# Shaping a minibinder against Trichinella eIF4E-2

The target was eukaryotic translation initiation factor 4E-2 from Trichinella: MKRKQKSKSYKLNETWTMWMCKSEVRPSHGNWETNLVQLEKLRTAEEFWELYRKLPKPSELPANEHMFLFKRSVVPIWSDPENLDGCRITLKVERQVDNGQQCDVYWHELVAAALEGRFGWCDTYVNGVSVGSDANVLKLRIWVRAYNGVAIQWMIRLAASRFLGCNIADLTVHKDLSRNLCRW

The starting binder had 71 residues: LSRYRQVKGNPGFDAELDALKADFFRKLAEARAAHEAAGETPESLAELDRRDKEIVIELYEKDQALIDKYL

In silico complex, binder last:
């Protein structure tokens, strides 16, 4: 039996914010933030899925464009205090294999997982999730706050491998070792 | 609603999970201490990495089993 109150609002554990980064020119140092557009703050699952249906699928993203789903007012940039010294867990999806359709499925599952708290008790370490187009690949990312050690990242990678149905080895970790963070 | 969020807030589940997490972080600290005591060599780093993965997998499995117990 499906959930009986589909018309009732499902309140999210937190306010989430959807962002887009529309690229016209490759960002220079410190300036890609000017391409960020805050779309909407979302308090219910229904609000989110209504917006989601209006947004492009990852497979439809032009090169260097990105979508971000982030908790509260955390800005989806490497210099936001919540993201500082954290890491990004990346799943690369080859666009040409199936015209990006696998990434569309992964993105749907990843945003659902984030909203539903499928990282379990590690959810408090996840600041947000993103998808972006980069050359001939699409990149899904989980943005993880700073933690001393690697255990939380492993827990998050393990959880993600299960709900995405991907190999954990394909979920690669990127860290800022000297505050020279990757852009986007 | 995820499986975790269905059981979160049950006092029994929360207490058992806190115990699992405490044991997990204790084991991680012990593995790091062993690495330091061994002189932080490439060999002891490889052992720390192996042990950390073992600890993480163990907790993940126990956490899933604990969730199942309370569903």
């Amino acid at each position: 039996m499906k959930r009986k109150q589909k018309s009732k609002s499902y309140k999210l554990n937190e306010t989430w914010t959807m962002w887009m980064c529309k690229s016209e020119v490759r960002p220079s140092h410190g300036n890609w933030e000017t391409n960020l557009v805050q779309l909407e703050k979302l308090r219910t699952a229904e609000e989110f899925w209504e917006l989601y249906r209006k947004l492009p699928k990852p497979s439809e993203l032009p090169a260097n464009e990105h979508m971000f789903l982030f908790k509260r007012s955390v800005v989806p940039i490497w210099s936001d205090p919540e993201n500082l010294d954290g890491c990004r867990i990346t799943l690369k999806v080859e666009r040409q294999v199936d015209n990006g359709q696998q990434c569309d499925v992964y993105w749907h599952e990843l945003v659902a997982a984030a909203l539903e708290g499928r990282f379990g008790w590690c959810d408090t370490y996840v600041n947000g999730v993103s998808v972006g187009s980069d050359a001939n690949v699409l990149k899904l990312r989980i943005w993880v706050r700073a933690y001393n050690g690697v255990a939380i990242q492993w827990m998050i990678r393990l959880a993600a491998s299960r709900f995405l149905g991907c190999n954990i080895a394909d979920l690669t970790v990127h860290k800022d070792l000297s505050r020279n963070l990757c852009r986007w | 609603l995820s499986r975790y969020r269905q059981v979160k807030g049950n006092p029994g589940f929360d207490a058992e999970l806190d115990a699992l997490k405490a044991d997990f972080f204790r084991k991680l600290a012990e593995a790091r201490a062993a690495h330091e005591a061994a002189g932080e060599t490439p060999e002891s780093l490889a052992e720390l990495d192996r042990r950390d993965k073992e600890i993480v997998i163990e907790l993940y499995e126990k956490d899933q089993a604990l969730i199942d117990k309370y569903l």

The site was largely helical. The binder's opening loop and first helix lay against target residues 115 to 123, its second helix against W121, Y147 and A151, and its third against a stretch including W154, M155, L158 and R162. Every structure and binding outcome here was computed from a model, not measured.

## R32Q

The first mutant replaced R32, a binder residue in helix 2 with no steady hold on the target. It ranked worse than the start. Q32 made no lasting contact either, and binder F25 lost its packing on target Y147, so the cost may have been indirect.

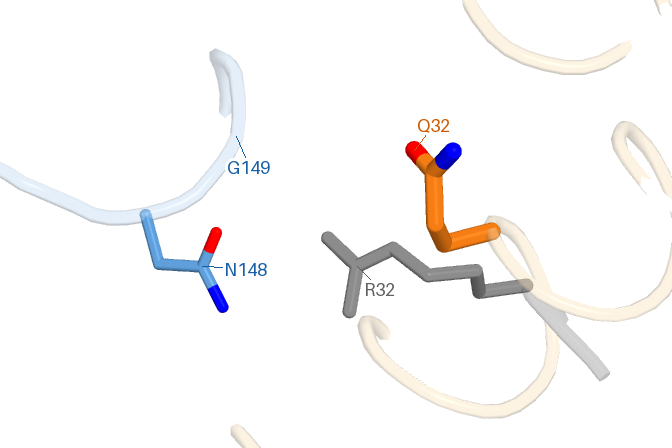
R32Q near target N148 and G149, with the old side chain in gray, the new one in orange and target residues in blue. Each close-up shows one of several predicted models, with close polar atoms joined by dashes; the discussion ignores those that don't recur across predictions.

## D63G

In helix 3, binder D63 only grazed target W121. Replacing it with glycine was predicted to be severely damaging, and the binder could no longer be placed reliably. Glycine's flexibility may have loosened the helix, which would matter even where the side chain touched little.

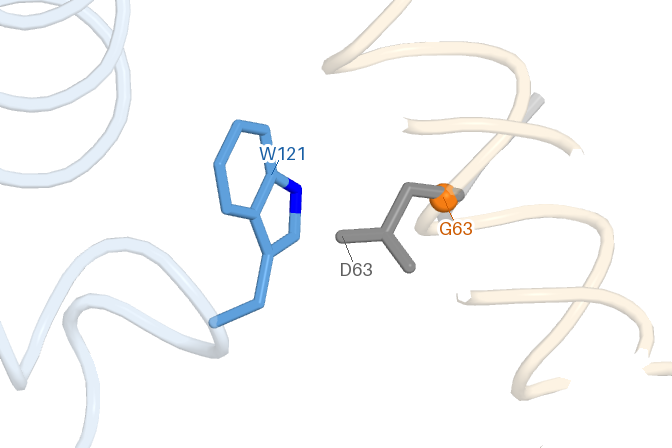
D63G beside target W121, with the mutant laid onto the earlier design's pose.

## K53M

Binder K53, also in helix 3, rested against target W154. With methionine there, predicted binding was far weaker and the pose uncertain. Lysine can offer an aromatic ring both a hydrocarbon chain and a positive charge, and perhaps the charge was missed.

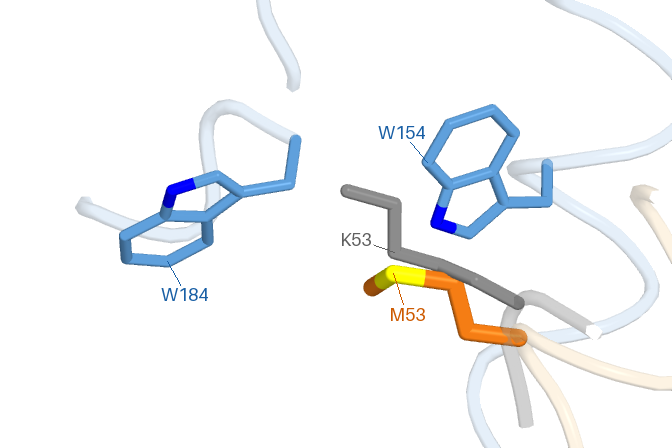
K53M with target W154 and W184.

## S2F and L59F

Binder S2, in the opening loop, hydrogen-bonded to the backbone of target E116 and packed on E116 and R118. L59, in helix 3, lay against target W121 and M155. Making both phenylalanine scored far below the start, and no dependable pose emerged. Either ring might have crowded its surroundings, and the serine hydroxyl was gone too.

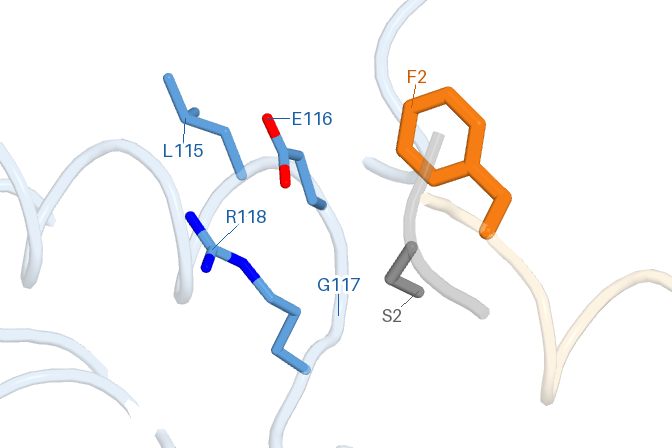
S2F with target L115, E116, G117 and R118.

## Y60D

Binder Y60 lay across target M155, L158 and R162 from helix 3. Aspartate in its place was predicted to be strongly advantageous, and this became the best design so far.

D60 kept the contact with L158 and formed a salt bridge with R162, while binder D52 gained packing on target V150. A short acid facing an arginine plausibly suited this design, though the gain may also have reflected how the helix settled.

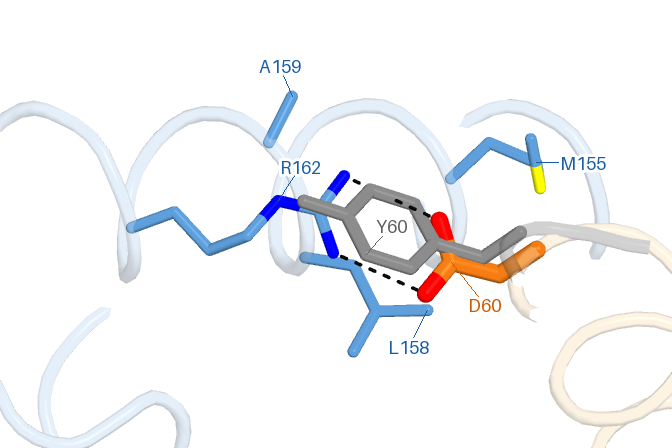
Y60D with target M155, L158, A159 and R162.

## L1M and R32Q

With D60 carried forward, binder L1 brushed target Y10, and R32 brushed N148 and G149. Replacing the two together ranked far worse than the best design so far. Neither new residue held a contact, the pose shifted, and binder F25 and D52 lost target I152 and V150, respectively. Such faint original contacts hardly explained so large a drop.

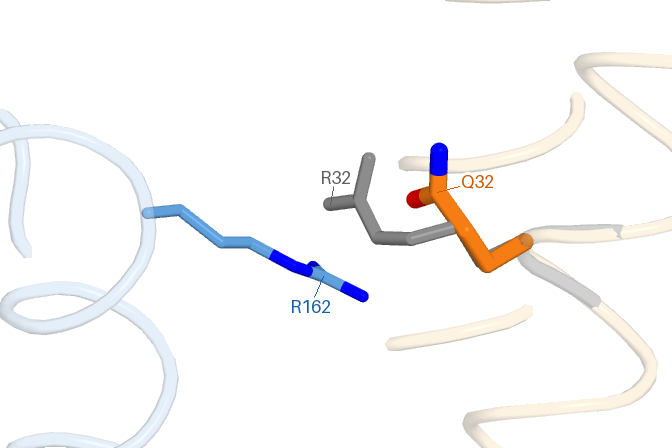
R32Q with target R162, the old binder laid onto the new pose.

## F25Y and D60L

Binder F25, in helix 2, nestled against target W121, Y147 and I152, while D60 touched L158 and paired with R162. Predicted binding fell sharply with the two replacements, and the model found no convincing placement. Tyrosine brought a hydroxyl to a hydrophobic patch and leucine removed a charge pair, so either could have been responsible.

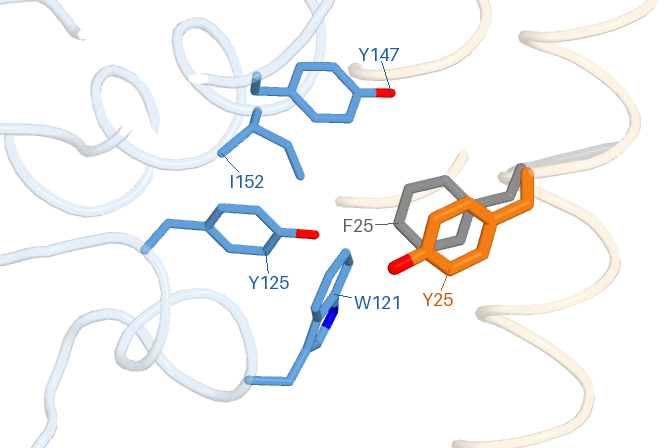
F25Y with target W121, Y125, Y147 and I152, the mutant laid onto the earlier design's pose.

## R32Q and V56G

This mutant changed the lightly engaged R32 along with binder V56, which sat in helix 3 against target A151, W154 and M155. It scored far below the best design so far. The binder adopted a different pose, with G56 only skimming W121 and M155 and Q32 making no steady contact. Losing valine probably removed both packing and helix stability, although its effect was not isolated.

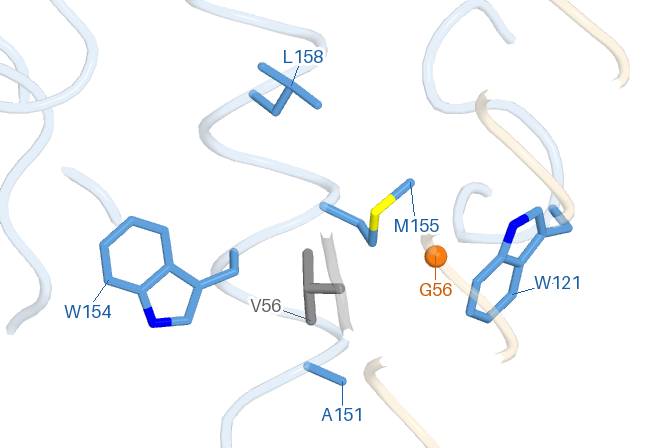
V56G with target W121, A151, W154, M155 and L158.

## R32Q and L59Q

Here binder R32, at the fringe near target N148 and G149, and L59, against W121 and M155, both became glutamine. Predicted binding was stronger, and both replacements joined D60 in the best design so far.

Q32 had no steady partner, and Q59 retained only M155. Nearby, binder D63 gained a hydrogen bond to W121, F24 traded A151 for M155, and D52 let go of V150. Glutamine at 59 may have allowed a more polar arrangement beside W121. R32Q alone had ranked worse in the starting design, but L59Q was never tested alone, so the credit belonged to the pair.

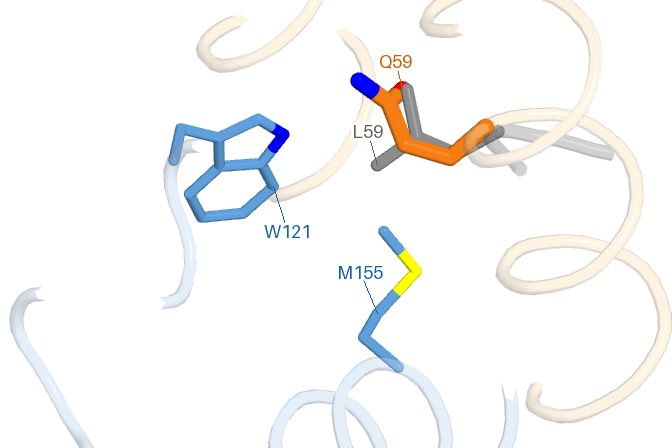
L59Q with target W121 and M155.

## L17A and D60E

Binder L17 packed on target W121 from helix 2, and D60 still met L158 and R162. Shortening the first and lengthening the second ranked worse than the best design so far. E60 preserved both the packing and the salt bridge, whereas A17 lost touch with W121. That suggested the missing leucine as the cause, without clearing the longer acid.

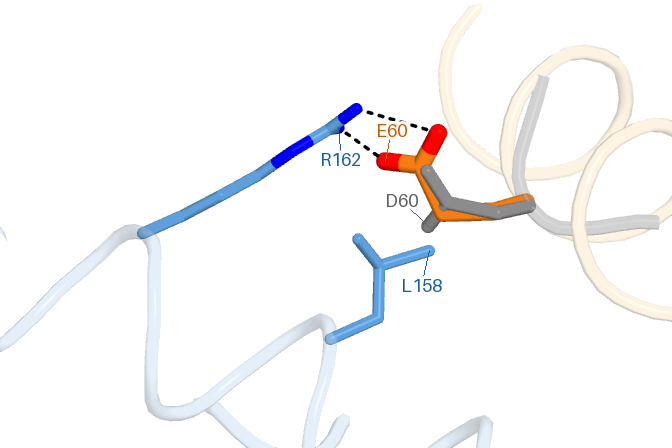
D60E with target L158 and R162.

## L1Y and F24V

Binder L1 now grazed target E116, and F24, in helix 2, lay on W121 and M155. This pair of replacements was predicted to be very damaging.

Neither new side chain engaged the target steadily. Binder F25, L28 and D52 picked up contacts, but F25 lost Y147, S2 lost its packing on E116, and R5 lost its salt bridge to D123. Valine was probably too short to stand in for the ring, though Y1 may also have disturbed the loop.

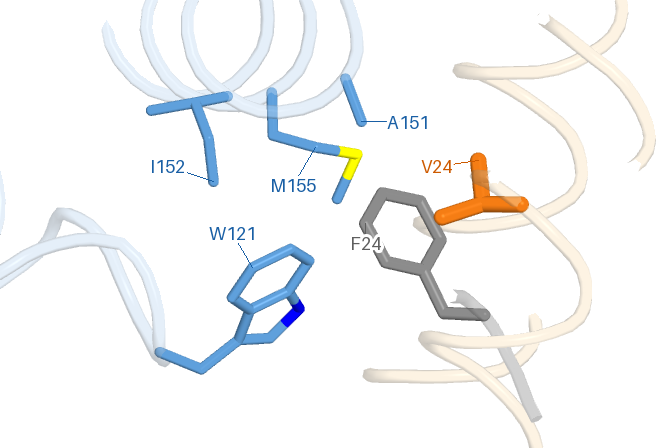
F24V with target W121, A151, I152 and M155.

## S2K

By this point binder S2 hydrogen-bonded to the backbones of target E116 and G117 and packed on E116 and R118. Lysine in its place scored below the best design so far. K2 kept only packing on E116, and binder R5 lost N13, G117 and its salt bridge with D123. A small hydroxyl close to the backbone seemed to seat this end of the binder in a way a long side chain could not.

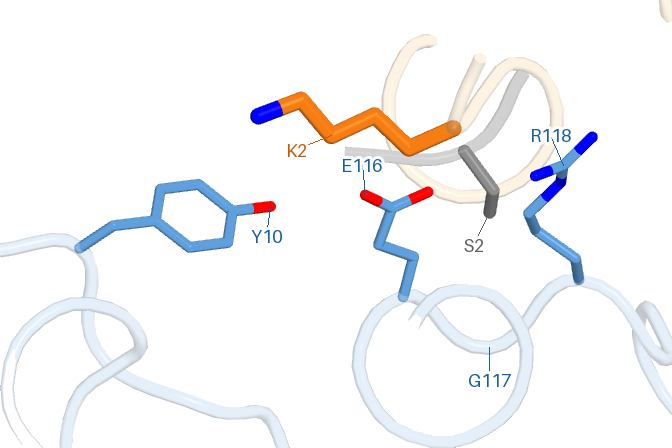
S2K with target Y10, E116, G117 and R118.

## L45Q and D60Y

Binder L45, in helix 3, had no regular target contact, while D60 touched L158 and paired with R162. The double replacement was predicted to be tolerated, ranking about level, and was not kept. Q45 stayed out of contact, and Y60 packed on L158, A159 and R162. The salt bridge therefore looked dispensable in this background, perhaps because aromatic packing compensated.

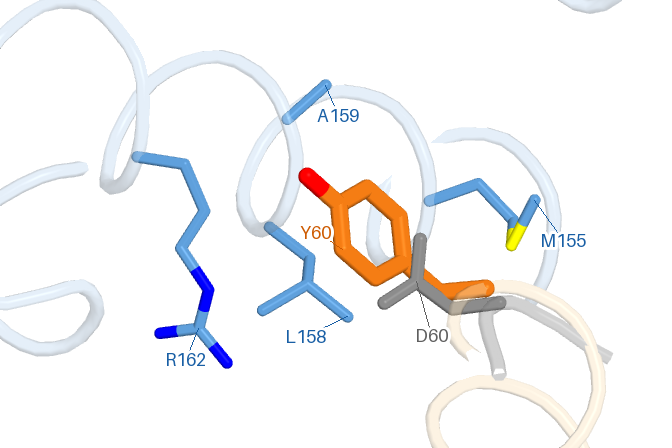
D60Y with target M155, L158, A159 and R162.

## S2L

Leucine next replaced binder S2, the residue hydrogen-bonded to target E116 and G117. Predicted binding was weaker. L2 merely packed on E116, and binder R5 gave up N13, G117 and D123 for packing and a hydrogen bond with target Y10. A hydrophobic and a charged replacement had now caused similar losses, pointing to serine's size and hydrogen bonding as the useful features.

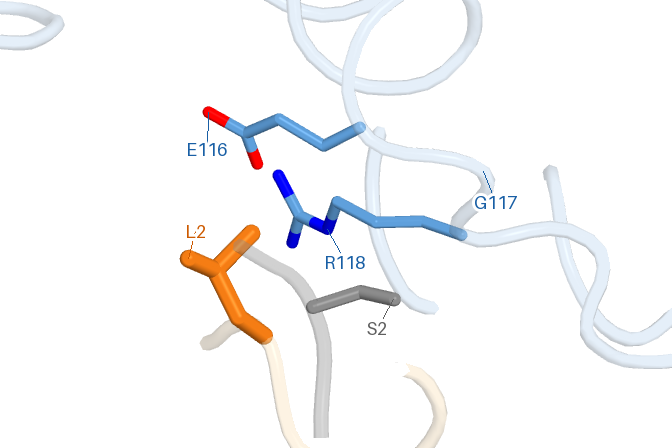
S2L with target E116, G117 and R118.

## R5H and Q64W

From helix 1, binder R5 packed on target N13, E116 and G117, hydrogen-bonded to the L115 backbone and formed a salt bridge with D123. Q64, in helix 3, just reached R162. The mutant with both replaced ranked worse. H5 retained only G117, W64 still hardly met R162, and binder S2 lost its packing on E116. Histidine, shorter and mostly neutral, was the likelier cause.

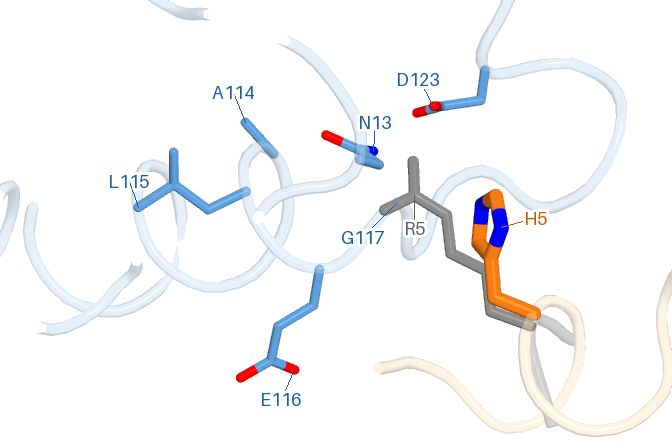
R5H with target N13, L115, E116, G117 and D123.

## What this target wants from a binder

The best design overall carried R32Q, L59Q and Y60D. It ranked far better than the start, with a confidently predicted interface.

Its sequence was: LSRYRQVKGNPGFDAELDALKADFFRKLAEAQAAHEAAGETPESLAELDRRDKEIVIEQDEKDQALIDKYL

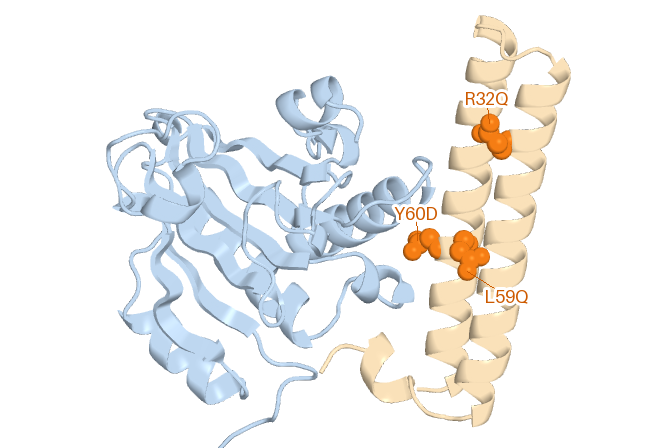
The final complex, with the target in pale blue, the binder in pale orange and side chains that differ from the start as orange spheres.

The predictions favored substantial hydrophobic side chains around target W121 and M155, supplied by binder L17, F24, F25 and V56, though each was changed only alongside another residue. At the binder's N-terminal end, they favored serine at 2 for the target's backbone and arginine at 5 to reach D123.

Along helix 3, they favored lysine at 53 against target W154 and aspartate at 63 beside W121. Glutamine at 59 was favored in combination with Q32. Aspartate at 60, facing R162, gave the clearest gain, although tyrosine was tolerated in a later mutant.

The predictions argued against glycine in helix 3, larger residues at position 2, and trimming the side chains that covered W121. They also cautioned against treating lightly touching positions as free to change, since replacing binder R32 or D63 alone weakened predicted binding.